Engineer: The target is a stress responsive A/B barrel domain protein from Eubacteriales: MVKHIVCYKFKDNSRENLDRATAALLSMRFNVPQVLSVEAGADFVGSARSYDLALAVTLKSREDLEEYQKNEFHCKEVKPVMHELTEKSVSVDFEFDQA

The starting minibinder is: GEEEEEEDELEERIRILARELIELIELLRRVMEKRGVDEETEEDLPYYIAFLKSEVKRAEKKGDKAKLIRLLRRTIQRFRAYLIRMLASQ

In silico complex, binder last:
């Protein structure tokens, strides 16, 4: 199994913008075959280290992560929304075993 | 000119796709009333609908006809695939 984690910093973290981004990210579950699960949510702590919104995607393999990155819905519908709303992001991709 | 004719073709395509989607939704509702909705679709569909509503509204406000066509085609494709699966099951 592979976990793809992204934390986003928004240009403007208004509720409207956070909700728009969350909907776009969560919609991948219906539209991207390689996505086994997707979680997204706005930060509620707001500390000096905090970003504004996190994404967690579960995929079957490294190969499925590559297919996810190339997926047309992800690239044409989701990425443009995220690029419009965010100023930077950080990510971690790691392998794990499902118990 | 050429740009005006391209805009008219895009508007006509949007009208055709919107009619197709409306008819498909009506058919899908009738099938869902008869056969129910599977768990995977029930969990995932609301997220897609929320995204779709928001992006269609924004595309209409901006006059972005290419985005409207893309969203409508993709939705029709997804709902047709779902309808076929429901009709093939018991």

Analyst: All structures and binding outcomes here are computed from models of the complex, not measured.

Engineer: True or false: D44E with R78Y weakens the binder.

Analyst: True, it is predicted to bind more weakly. In helix 2, binder Asp44 salt-bridges target Arg29 and touches Phe30, which Arg78 also meets from helix 3. Glutamate keeps the charge with longer reach, while tyrosine replaces a cation with a ring. The variant has no reliable placement, so neither mutation can be singled out.

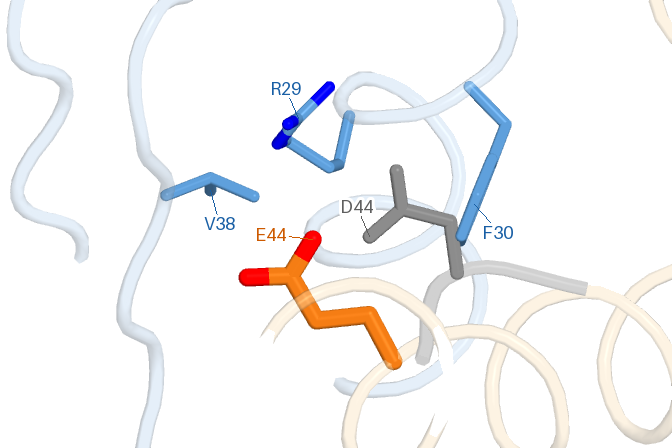
D44E beside target Arg29, Phe30 and Val38, with the old side chain gray, the new one orange and target residues blue. Throughout, dashed lines are the polar contacts of just the one model drawn; the text goes by what most predictions agree on, which may be fewer bonds.

Engineer: Does E40D with Y48E gain or lose affinity?

Analyst: It loses a great deal of predicted affinity. Binder Glu40, in a loop, pairs with target Arg29, while Tyr48 in helix 2 rests against target Phe30, Asn31 and Phe73. The modelled docking becomes uncertain. Putting a charge against two aromatic rings is plausibly costly, though the shorter loop residue may contribute.

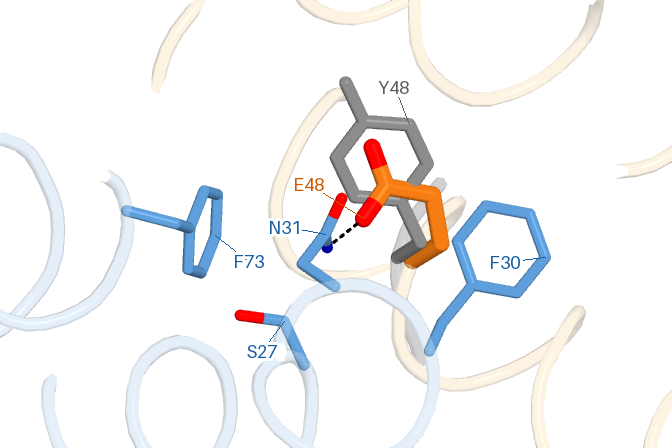
Y48E with target Phe30, Asn31 and Phe73.

Engineer: Is D64R worth synthesizing for tighter binding?

Analyst: No, predicted binding is far worse. Binder Asp64 sits in a loop with no lasting hold on the target, yet reversing its charge leaves no dependable complex. The contacts don't explain this.

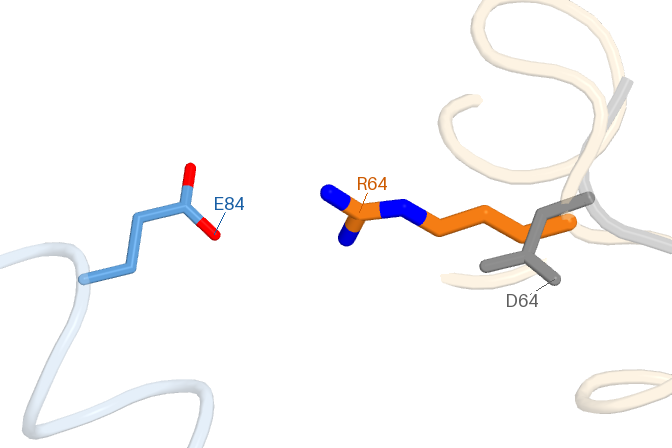
D64R with target Glu84.

Engineer: Could E40D with F51E weaken the interaction?

Analyst: Yes, the prediction is much weaker, with no settled binding position. Binder Phe51, in helix 2, covers target Ala23, Ala24, Ser27, Phe73 and Glu77. Glutamate probably suits neither the nonpolar surface nor the neighboring acid, but shortening Arg29's partner at binder position 40 again clouds the cause.

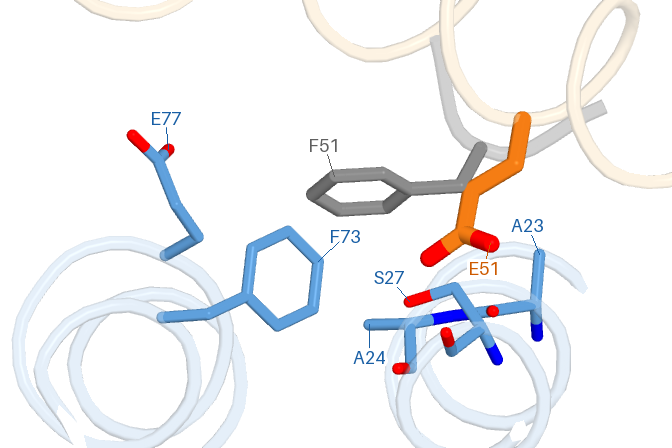
F51E overlaid on the earlier design's pose, with target Ala23, Ala24, Ser27, Phe73 and Glu77.

Engineer: True or false: S54I makes a weaker binder.

Analyst: False, it is predicted to be stronger. Binder Ser54 in helix 2 only grazes target Arg20, whereas isoleucine lies against it, probably covering the arginine's hydrocarbon stem. Binder Arg58 also switches its salt bridge from target Glu16 to Glu84. This variant becomes the parent sequence.

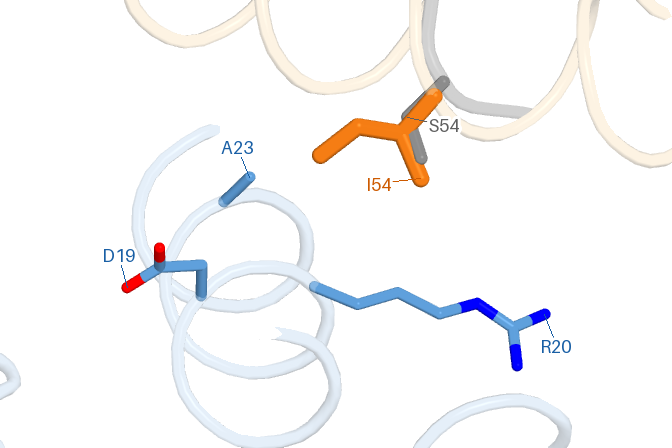
S54I with target Asp19, Arg20 and Ala23.

Engineer: How does R58N with R74K compare with that parent?

Analyst: Its computed affinity falls sharply, and its placement is unreliable. Binder Arg58 pairs with target Glu84, while Arg74 in helix 3 bridges target Glu72 and Glu77 and leans on Phe73. Asparagine cannot form a salt bridge, and lysine lacks arginine's broad, flat tip. Either could matter.

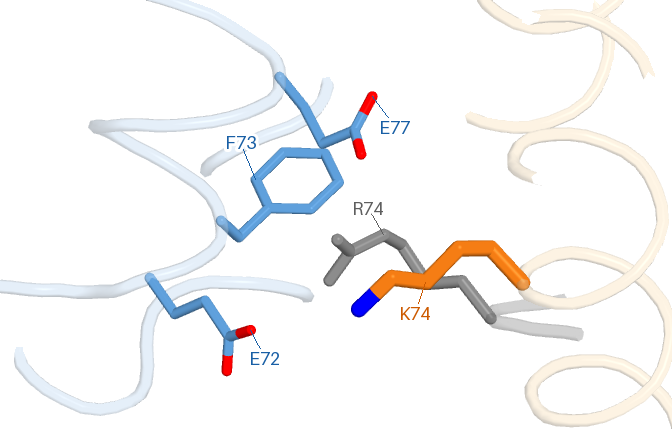
R74K with target Glu72, Phe73 and Glu77.

Engineer: Would F79I be worth making?

Analyst: No, it is expected to bind worse. Binder Phe79 in helix 3 touches target Phe30, and isoleucine loses that contact. Being hydrophobic is apparently not enough without the ring's reach.

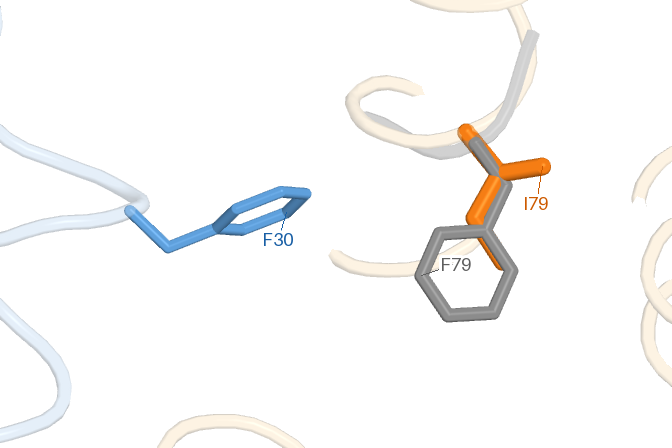
F79I with target Phe30.

Engineer: Could E5M with R58Y weaken binding?

Analyst: Unlikely; the models show a large gain. Binder Arg58 in helix 2 sits close to target Arg20, like charge against like. Tyrosine removes that repulsion, rests against Arg20 and Glu16, and hydrogen-bonds to Glu16, while binder Lys62 takes over the bridge to target Glu84. Loop position 5 makes no steady contact either way, so tyrosine is the likelier cause, though it is not isolated. Both mutations enter the parent sequence.

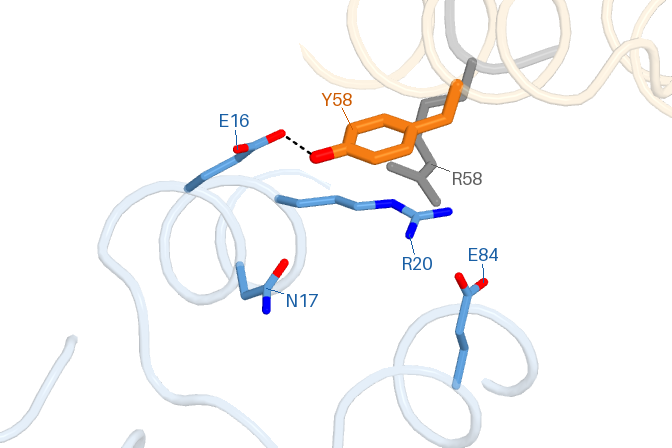
R58Y with target Glu16, Asn17, Arg20 and Glu84.

Engineer: True or false: D64R weakens this new parent.

Analyst: True, and greatly, by prediction. Binder Asp64 still has no steady target partner, and arginine again leaves the docking unresolved. The aspartate might support the binder's own loop, but that is conjecture.

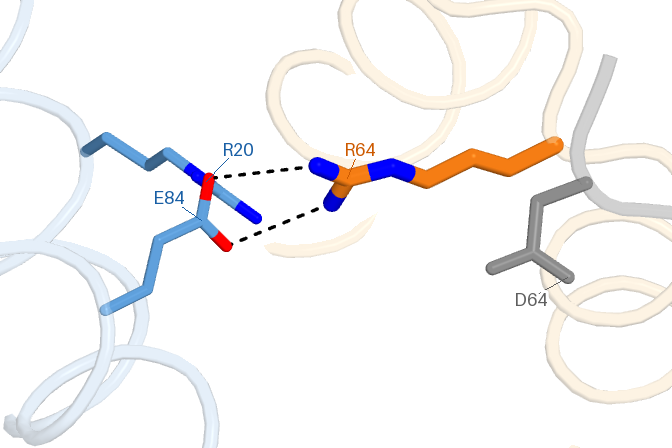
D64R with target Arg20 and Glu84.

Engineer: Does affinity rise or fall with E43P and E55M?

Analyst: Predicted affinity falls steeply, and no trustworthy arrangement emerges. In helix 2, binder Glu43 only brushes target Arg29, while Glu55 salt-bridges target Arg20. Methionine cannot keep that bridge, and proline may disturb the helix; their effects can't be separated.

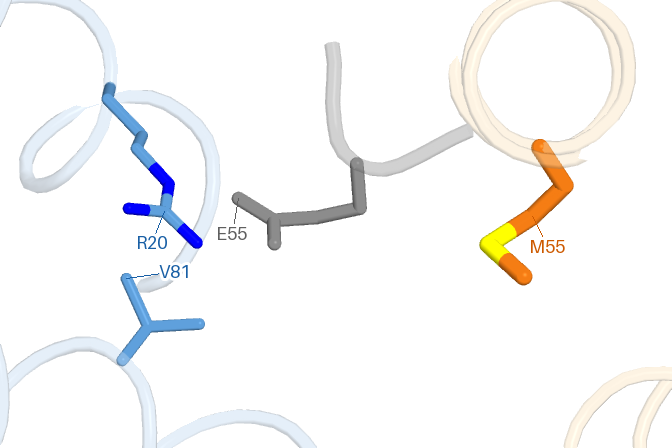
E55M overlaid on the earlier design's pose, with target Arg20 and Val81.

Engineer: Is Y48V with Y58P a candidate for synthesis?

Analyst: No, modelled binding is far poorer, without a credible placement. Valine is probably too short to span target Phe30, Asn31 and Phe73 as binder Tyr48 does. Proline removes the ring and hydroxyl that binder Tyr58 offers target Arg20 and Glu16, and may bend helix 2.

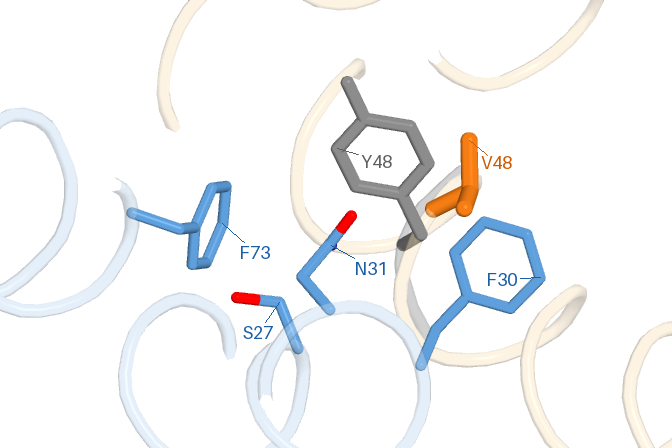
Y48V overlaid on the earlier design's pose, with target Phe30, Asn31 and Phe73.

Engineer: Might D44A with F51H loosen the interaction?

Analyst: Yes, it is predicted to weaken. Binder Ala44 still touches target Arg29 and Phe30 but forfeits the salt bridge. Binder His51 keeps target Ala23, Ala24 and Ser27 and hydrogen-bonds to Glu77, but loses Phe73. Binder Arg70 and Arg74 also lose their bridges to target Glu77 and Glu72, respectively. New packing elsewhere, including binder Thr41 against target Phe30, apparently fails to compensate.

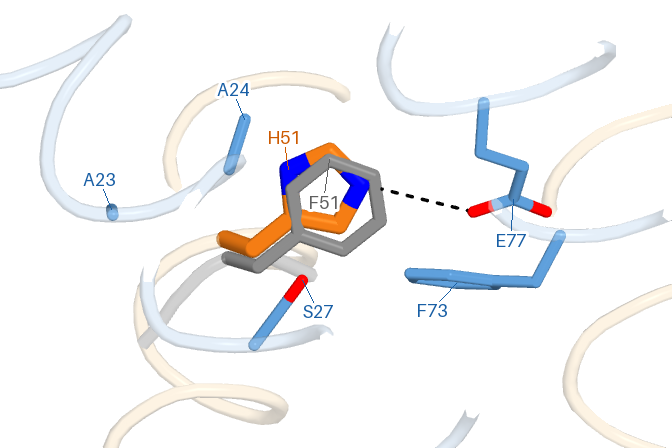
F51H with target Ala23, Ala24, Ser27, Phe73 and Glu77.

Engineer: True or false: L21V with Y47N weakens binding.

Analyst: False, predicted binding strengthens. Binder position 21 in helix 1 stays off the target. In helix 2, Tyr47 touches target Leu26 and Arg29, while asparagine keeps only Leu26, and binder Tyr82 now reaches target Phe30. The smaller residues may let the helices settle differently, but neither earns the credit alone. The parent sequence takes both.

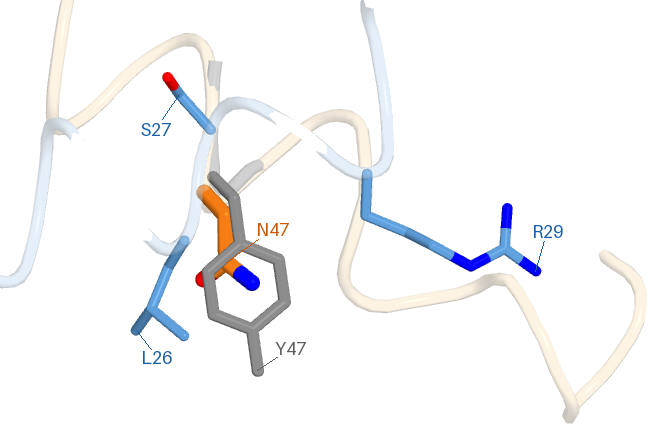
Y47N with target Leu26, Ser27 and Arg29.

Engineer: Is affinity gained or lost with Y48R and R78K?

Analyst: Much is lost, according to the predictions. Binder Arg48 hydrogen-bonds to target Asn31 but gives up tyrosine's packing against Phe30 and Phe73. Binder Lys78 keeps arginine's hydrogen bond to the Phe30 backbone, but not its packing. Binder Asp44 and Leu45 also release target Arg29 and Phe30, respectively. Although binder Glu40 and Glu43 now touch Phe30, acids probably cover that ring poorly.

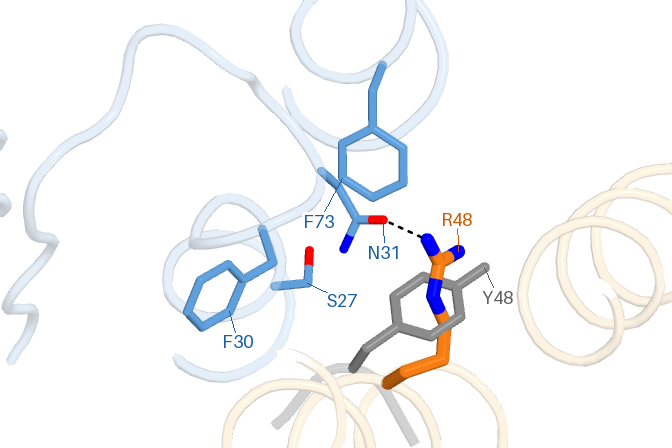
Y48R with target Phe30, Asn31 and Phe73.

Engineer: Does L27R with D64R merit synthesis?

Analyst: No, it is expected to bind worse. Binder Arg64 now salt-bridges target Glu84, while position 27 in helix 1 stays out of contact. Binder Tyr58 moves its hydrogen bond from target Glu16 to Glu84, Lys61 pairs with Glu16, and Arg70 loses target Glu77. New salt bridges evidently don't guarantee a gain, and replacing the leucine might also unsettle the binder's fold.

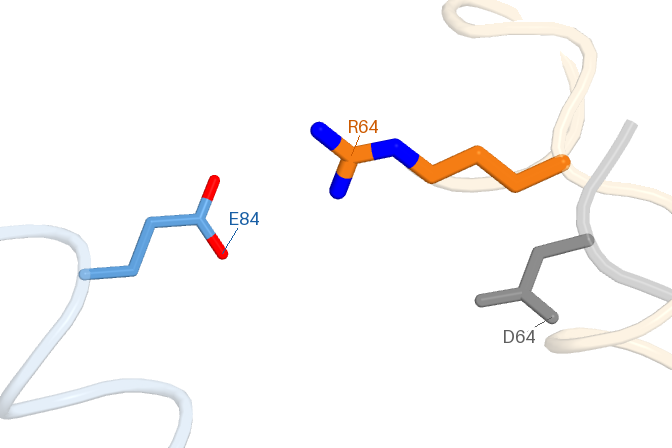
D64R with target Glu84.

Engineer: Could A81P weaken the interaction?

Analyst: Yes, the models make it weaker. Neither residue holds the target, but proline may distort helix 3. That would fit neighboring binder Tyr82 losing target Phe30, a loss apparently not offset by binder Glu40 pairing with target Arg29.

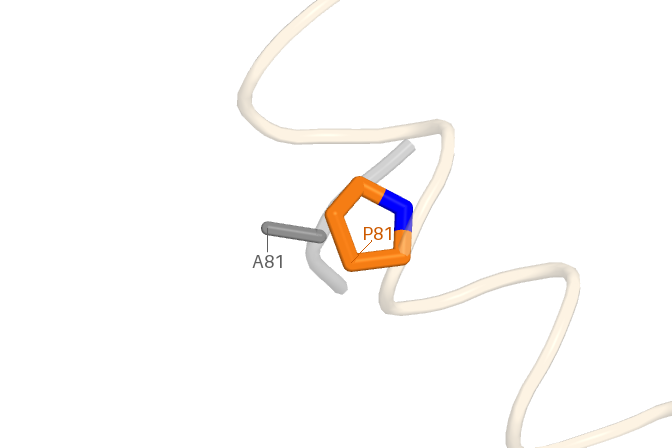
A81P, with no target residue close enough to draw.

Engineer: True or false: R29E with R74S makes a weaker binder.

Analyst: True, far weaker in the predictions. Binder position 29, in helix 1, has no steady target contact before or after. Binder Ser74 only skims target Glu77, abandoning arginine's bridges to Glu72 and Glu77 and its contact with Phe73. Binder Asp44 and Leu45 also lose target Arg29 and Phe30, respectively. Position 74 is the likelier culprit, though it doesn't change alone.

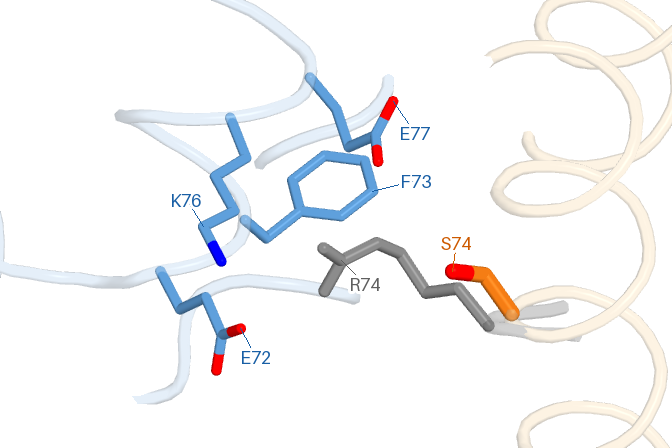
R74S with target Glu72, Phe73, Lys76 and Glu77.

Engineer: Which design is best overall?

Analyst: The one carrying E5M, L21V, Y47N, S54I and R58Y, which has a confidently modelled interface and far better predicted binding than the start: GEEEMEEDELEERIRILAREVIELIELLRRVMEKRGVDEETEEDLPNYIAFLKIEVKYAEKKGDKAKLIRLLRRTIQRFRAYLIRMLASQ

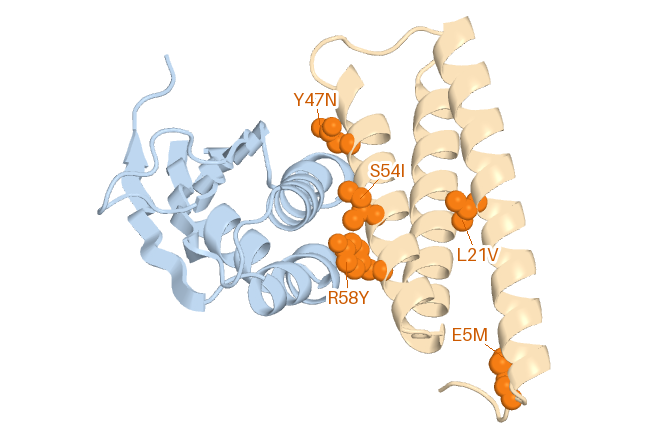
The final complex, with the target pale blue, the binder pale orange and side chains that differ from the start as orange spheres.

Engineer: What does this target want from a binder?

Analyst: The predictions favor aromatic cover from helices 2 and 3: binder Tyr48, Phe79 and Tyr82 around target Phe30, assisted by Leu45 and Arg78, and binder Phe51 over target Ala23, Ala24 and Phe73. Binder position 47 needs no ring, since asparagine serves beside target Leu26. Around target Arg20, they favor a hydrophobic residue at binder position 54, an acid at 55 and a tyrosine at 58 that also reaches target Glu16.

Complementary charges complete the interface: binder Asp44 with target Arg29, Lys62 with target Glu84, Arg70 with target Glu77, and Arg74 with both Glu72 and Glu77. The predictions disfavor smaller or charged replacements at binder positions 48 and 51, shortening Arg74, arginine at 64 and prolines in the binding helices, although several of these lessons rest on paired mutations.